The target, a four-helix bundle copper-binding protein from Gemmata obscuriglobus, had this sequence: MGQPKGTRHDAAFESCAKACNDCEQVCTSCATHCADLLAQGQKDHQKTLATCRDCATTCAAAARIVAAKGPFADLICTACADACKRCGDACDQFKDDPMMKQCADECRRCEKVCRDMPARTGAKGK

The starting design, a 94-residue minibinder, had this sequence: GLEARLEAAMEEILAFARGEAPLTAAQVQAYYDAIQAIIWSPRYSREQLQRVIDEFRRLADEQLSRVDPDSKRAKIARDILEFGFELVEEHLRQ

Predicted starting complex, target first:
Amino acid sequence: MGQPKGTRHDAAFESCAKACNDCEQVCTSCATHCADLLAQGQKDHQKTLATCRDCATTCAAAARIVAAKGPFADLICTACADACKRCGDACDQFKDDPMMKQCADECRRCEKVCRDMPARTGAKGK
Amino acid sequence: GLEARLEAAMEEILAFARGEAPLTAAQVQAYYDAIQAIIWSPRYSREQLQRVIDEFRRLADEQLSRVDPDSKRAKIARDILEFGFELVEEHLRQ
Repeated sequence: MGQPKGTRHDAAFESCAKACNDCEQVCTSCATHCADLLAQGQKDHQKTLATCRDCATTCAAAARIVAAKGPFADLICTACADACKRCGDACDQFKDDPMMKQCADECRRCEKVCRDMPARTGAKGK
Repeated sequence: GLEARLEAAMEEILAFARGEAPLTAAQVQAYYDAIQAIIWSPRYSREQLQRVIDEFRRLADEQLSRVDPDSKRAKIARDILEFGFELVEEHLRQ
């Protein structure tokens, strides 16, 4: 179960898995924040709640597969990048809310890291 | 089962609408979790899923009709419940 030889490739996987874990945690906190706002009558956050929850779930799956160097790392990272873009866009609607701004910033960072992963997995584009 | 879970989660939101309890973030998320569990369950045909959600919408409407329609709590509960029902219907349009 050892790491592959030539471990600089491994550092990229480890960095991406960490980014996905961090984004999962922030999106989970943001979803809870949206649910609190809904319970207080701020109904504009309903779609953002759903988006943050799905983004967090996708990021959790990505973190696991990437950490394991699983055969689906390129697929899940593409999905995670797309999820993070949508979640970041949803949170940007509420930039004056510090929690929403934090979530958007984290989503943008995770999106970029995940978008870069297929090239690092050795996938040849097809 | 899954319908009992959704009914229980809806009751917490309806209790809030009636002024009997506060509404927490966990209760809101439990309701959407219960909705998602029904959407993705392999036990429901599309027709069965539509019938289930029609019945729960009817129950919610009936219970909310007993609350002051101008109530802020009733409006909040209605918005939360209806968004969940809309998630099911969006799934069914796929």

The site lay mostly on target helices, taking in A31, T32, A35, D36, L38, A39, Q40, Q46, L49, A50 and R53, along with the loop residues G41 and K43. All structures and binding effects described here were computed, and would need experiments to confirm them.

The binder met this surface with its second and fourth helices and a loop. From the loop, L23 rested on target A39. On the second helix, A25, V28 and Q29 gathered around target A35, Y32 lay against target L49, and D33 formed a salt bridge with target R53. On the fourth, I76 covered target A39 and G41, D79 and F83 met target Q46, and K75 sat near the like charge of target K43.

The first candidate changed F to L at position 83, and was predicted to hold the target much more tightly than the starting design. Leucine kept phenylalanine's contact with target Q46 and also reached K43. Binder V28 gained target L38, binder Y32 gained target Q46, and binder Q29 formed a hydrogen bond to target R53, although binder D79 lost its hydrogen bond to the backbone of Q46. Changes so widespread suggested that the binder had settled differently on the site. This became the best design so far.

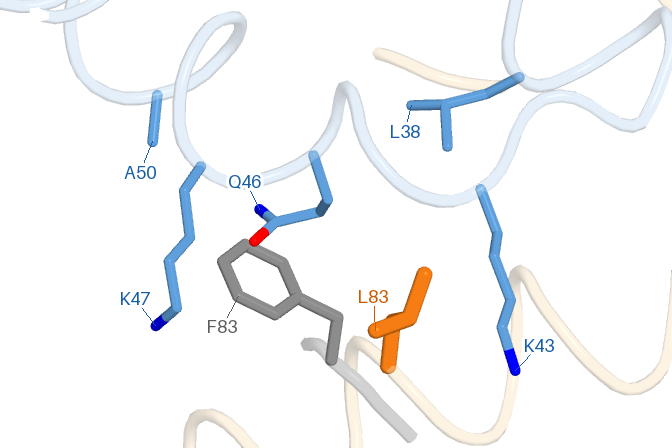
F to L at position 83 near target L38, K43 and Q46, with the old side chain gray, the new one orange and the target's residues blue. Throughout, dashed lines are the polar contacts of just the one model drawn; the text goes by what most predictions agree on, which may be fewer bonds.

The next candidate combined Q to L at position 29 with D to S at position 79, and there was reason to expect weaker binding. Leucine lay against target T32, A35, L49 and R53, but could not make glutamine's hydrogen bonds to T32 and R53. Serine still touched target K43, without aspartate's complementary charge. Binder Y32 also traded target Q46 for A50. Either replacement could have been responsible, and neither was kept.

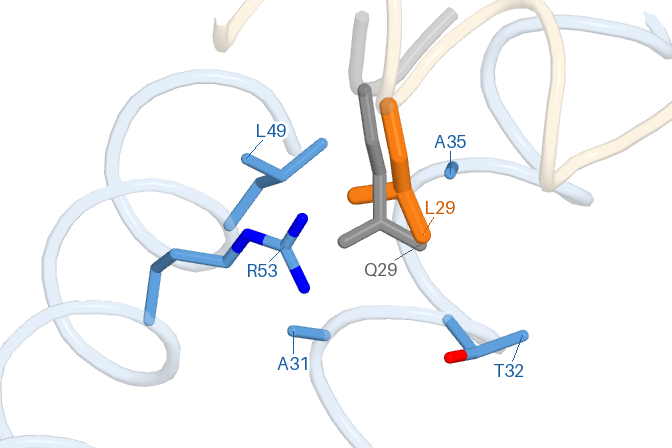
Q to L at position 29, with target T32, A35, L49 and R53.

Given L to K at position 23 and D to N at position 33, the model expected greatly diminished binding. It could not place the binder reliably, so only the old contacts offered clues. Lysine put a charge where leucine had covered the methyl group of target A39, and neutral asparagine could not sustain the salt bridge to target R53. Both were dropped.

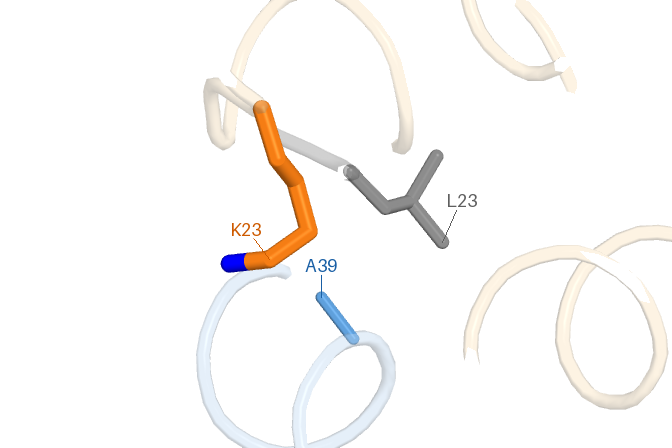
L to K at position 23, with target A39.

Predicted binding fell sharply with I to L at position 76 and L to Y at position 87, and the pair was discarded. Isoleucine had fitted against target A39, Q40 and G41, while leucine 87 had only grazed target Q46. No dependable arrangement of the complex emerged. Leucine's different branching may have spoiled the fit at 76, or tyrosine may have crowded the edge of the site.

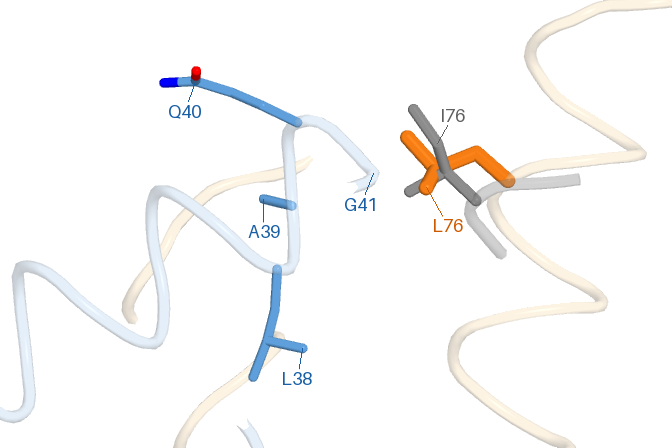
I to L at position 76, with target L38, A39, Q40 and G41.

After L to F at position 83 and L to Q at position 87, the modelled binder held on more loosely than the best design so far. The restored phenylalanine touched target Q46 and K47, and glutamine found no lasting partner. Binder D79 regained its backbone hydrogen bond, while binder V28 lost target L38 and binder Y32 lost target Q46. This partial return to the starting arrangement pointed toward phenylalanine, though glutamine may have contributed. Neither stayed.

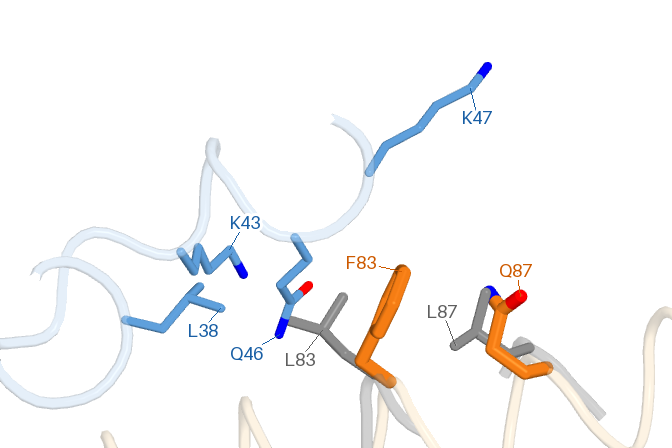
L to F at position 83 and L to Q at position 87, with target L38, K43, Q46 and K47.

There was reason to expect stronger binding from F to H at position 56 together with L to W at position 83. Position 56, on the third helix, had no steady contact with the target in either form. Where leucine had touched target K43 and Q46, tryptophan spanned L38, Q46 and L49, and binder Y32 moved from target Q46 to A50 and R53. A broad ring reaching hydrophobic leucines was a plausible source of the gain, although an indirect effect of histidine could not be excluded. Both replacements entered the best design so far.

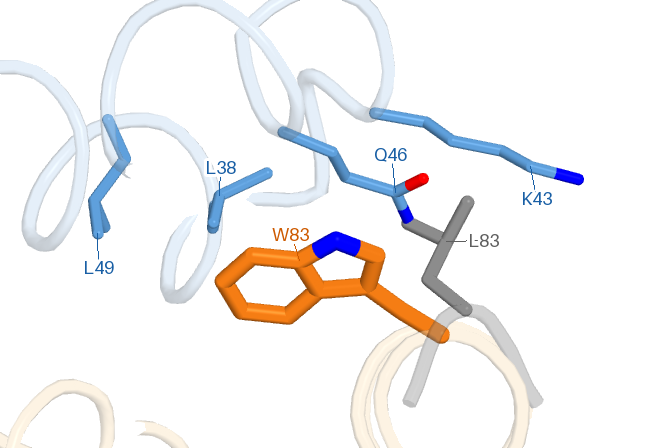
L to W at position 83, with target L38, K43, Q46 and L49.

With L to F at position 59, the model expected essentially unaltered binding. Neither side chain at this third-helix position engaged the target, so the added ring offered the interface nothing evident. Leucine was retained.

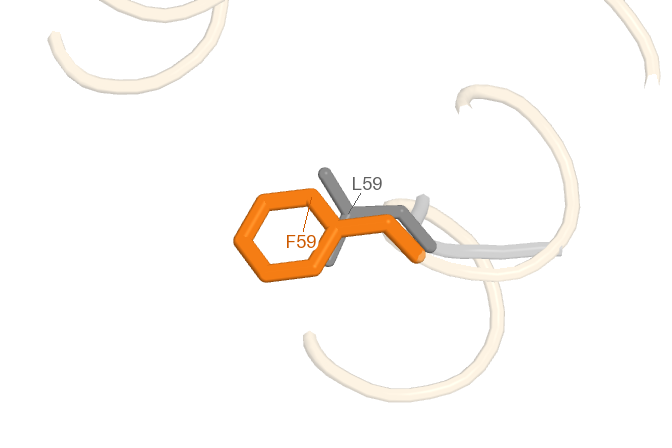
L to F at position 59, with no target residue close enough to draw.

The computed effect of I to L at position 76 with D to Y at position 79 was a large decrease in binding. The binder's placement became uncertain. Aspartate had by then formed a salt bridge with target K43, which bulky, neutral tyrosine could not reproduce. Leucine at 76 had now appeared in two poor candidates, casting suspicion on its fit against target A39 through G41, though it was never tested alone. Both were set aside.

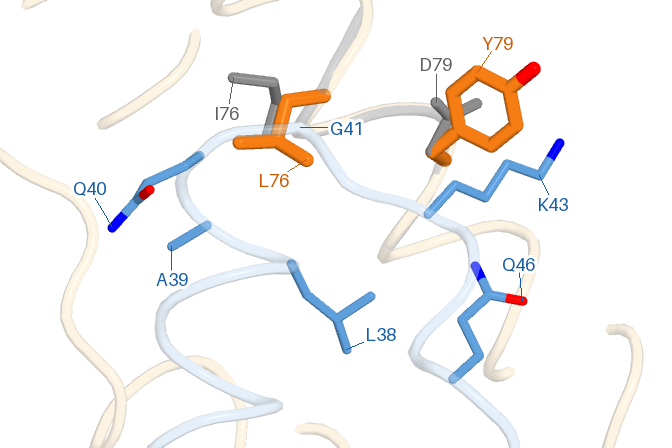
I to L at position 76 and D to Y at position 79, laid onto the earlier design's pose, with target A39, Q40, G41 and K43.

After E to D at position 90, the binder was predicted to hold on about as tightly as the best design so far. The replacement shortened a fourth-helix side chain while preserving its charge, and neither version made steady contact with the target. Glutamate stayed.

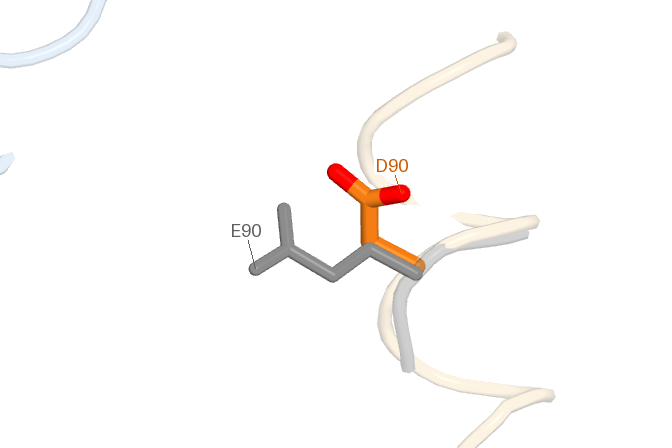
E to D at position 90, with no target residue near enough to be shown.

A candidate pairing D to W at position 79 with W to H at position 83 gave reason to expect far weaker binding. The model found no trustworthy way to seat it. Position 79 lost the charge that paired with target K43, while position 83 received a smaller, more polar ring, probably less suited to target L38 and L49. Neither replacement was adopted.

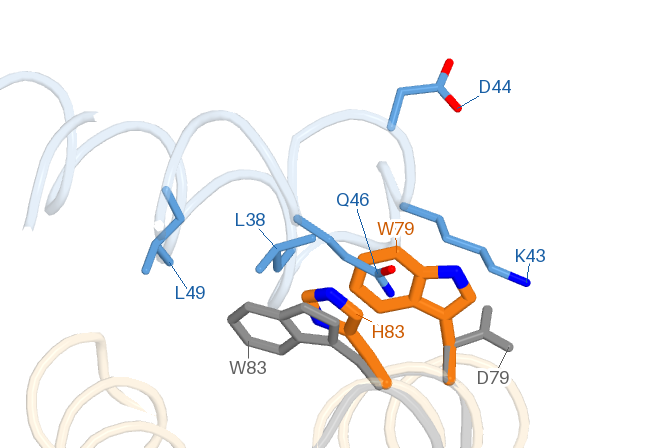
D to W at position 79 and W to H at position 83, laid onto the earlier design's pose, with target L38, K43, Q46 and L49.

Given L to N at position 23 and Y to F at position 32, expected binding was greatly diminished. Asparagine still touched target A39 and added a hydrogen bond to its backbone. Tyrosine had lain on target L49, A50 and R53, whereas phenylalanine lay on L38, Q46 and L49. Binder W83 gained target K43, and binder L87 and E90 reached target K47, the latter through a salt bridge. However, binder I76 lost target A39 and Q40, and binder D79 lost its packing against target K43. The new contacts apparently could not make up for those surrendered, and the pair was rejected.

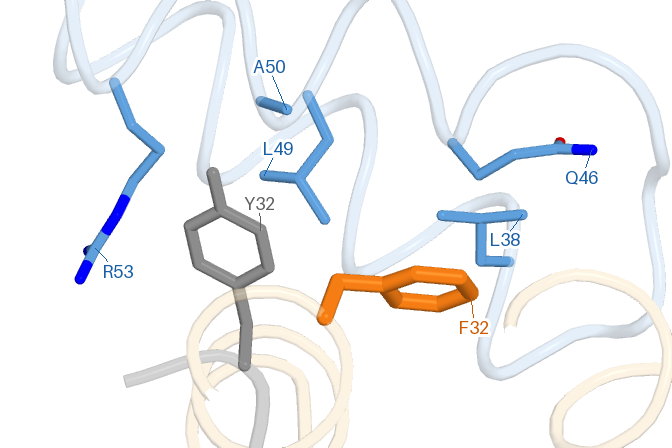
Y to F at position 32, with target L38, Q46, L49, A50 and R53.

Predicted binding dropped steeply for Q to L at position 29 with W to T at position 83. Leucine again lay on target T32, A35, L49 and R53, giving up the hydrogen bond to R53. Threonine reached only target Q46, leaving tryptophan's contacts with L38 and L49 unfilled. Binder Y32 also lost target A50 and R53, and binder I76 lost target Q40. The best design so far was unchanged.

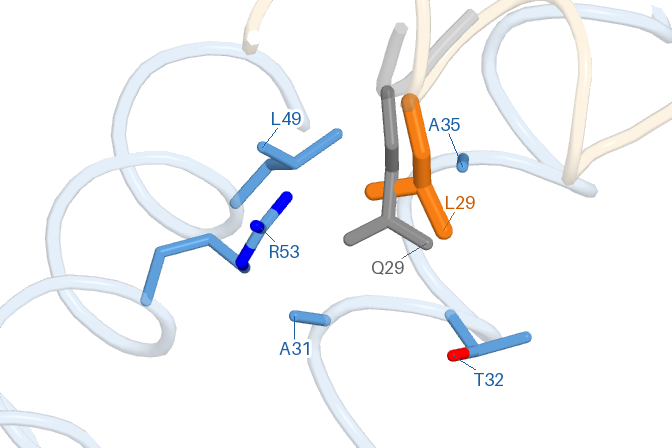
Q to L at position 29, beside target A31, T32, A35, L49 and R53.

After Q to L at position 29 alone, the modelled binder held on about as tightly as the best design so far. Wider packing against target T32, A35, L49 and R53 seemed to offset the missing hydrogen bond, even though binder I76 lost target Q40. This implicated threonine at 83 in the preceding loss. It also made serine at 79 the likelier cause of the earlier one, though that was on a different background. Glutamine was kept.

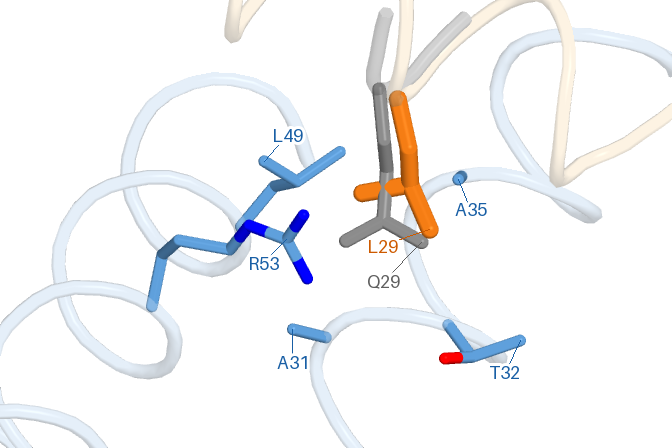
The single replacement of Q to L at position 29, with target T32, A35, L49 and R53.

There was reason to expect much weaker binding from L to W at position 23 combined with W to L at position 83. No reliable complex was obtained. Leucine at 83 gave up tryptophan's reach across target L38 and L49, but had supported a well-defined interface before. That suggested that tryptophan at 23 was too bulky beside target A39, though the effects were not separated. Both were discarded.

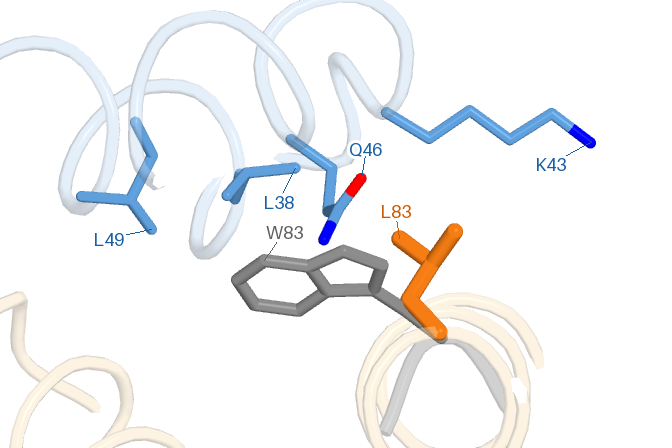
W to L at position 83, with target L38, K43, Q46 and L49.

Given I to L at position 38 and I to L at position 80, the model expected improved binding. Binder position 38, on the second helix, had no steady target contact before or after. At 80, isoleucine had brushed target L38 and A39, and leucine brushed only L38. Contact with target L49 passed from binder Y32 to binder Q29. These small shifts did not explain the gain, although leucine's greater preference for helices might have helped. Both replacements joined the best design so far.

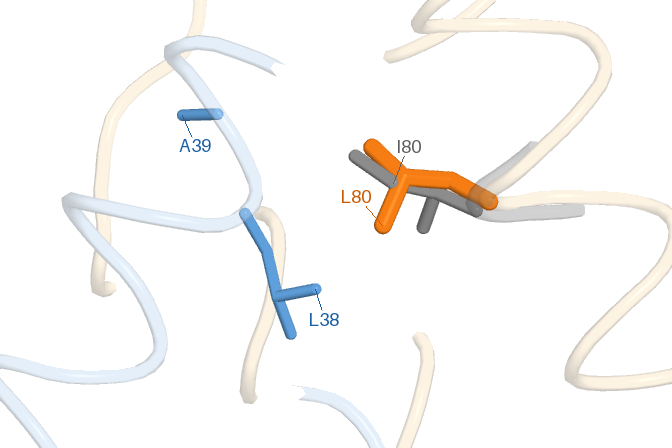
I to L at position 80, with target L38 and A39.

The computed change for L to M at position 23 with I to E at position 76 was a large decrease in binding. The binder again lacked a convincing placement. Methionine offered target A39 a more flexible hydrophobic partner, while glutamate brought a charge to where isoleucine had covered target A39, Q40 and G41. Burying that charge seemed the greater liability, but this remained an inference. Neither was carried forward.

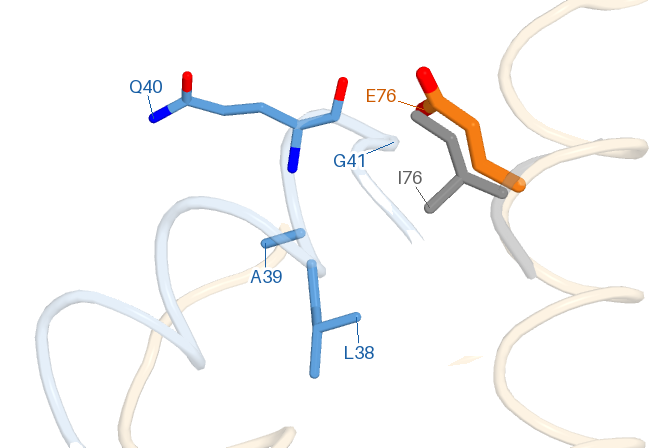
I to E at position 76, laid onto the earlier design's pose, with target L38, A39, Q40 and G41.

After L to F at position 23, the binder was predicted to hold on more loosely than the best design so far. Phenylalanine still touched target A39, but binder I76 no longer did. The larger ring may have displaced its neighbor from their shared contact, so leucine remained.

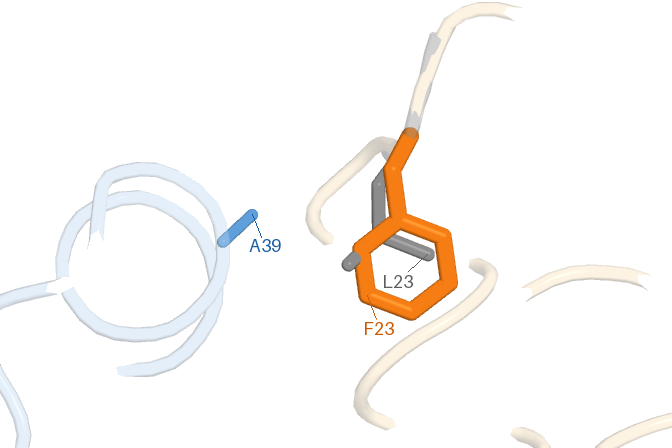
L to F at position 23, with target A39.

The best design overall carried I to L at position 38, F to H at position 56, I to L at position 80 and F to W at position 83. It had a confidently modelled interface and was predicted to bind far better than the start.

Its sequence was: GLEARLEAAMEEILAFARGEAPLTAAQVQAYYDAIQALIWSPRYSREQLQRVIDEHRRLADEQLSRVDPDSKRAKIARDLLEWGFELVEEHLRQ

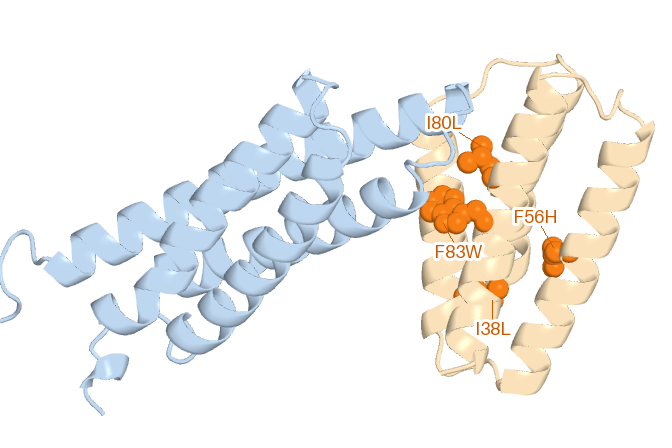
The final complex, with the target pale blue, the binder pale orange and the side chains that differ from the start as orange spheres.

The predictions favored close hydrophobic cover over the target's exposed alanines. Binder A25 and V28 lay on target A35, while binder L23, V28 and I76 surrounded target A39. Leucine at 23 and isoleucine at 76 were the side chains to preserve: every candidate altering either fared worse, although only phenylalanine at 23 was tested alone. Binder position 83 did best with tryptophan spanning target L38, Q46 and L49. Size alone did not account for that, since leucine outperformed phenylalanine there.

Around this center, the predictions favored aspartates at binder positions 33 and 79, facing target R53 and K43, and tyrosine at 32 against target A50 and R53, though all three were changed only in combinations. Binder position 29 accepted either hydrogen-bonding glutamine or hydrophobic leucine. The changes to avoid, on this computed evidence, were extra bulk or polarity beside target A39, small or polar side chains at binder position 83, and removal of the acidic partners of the target's positive charges.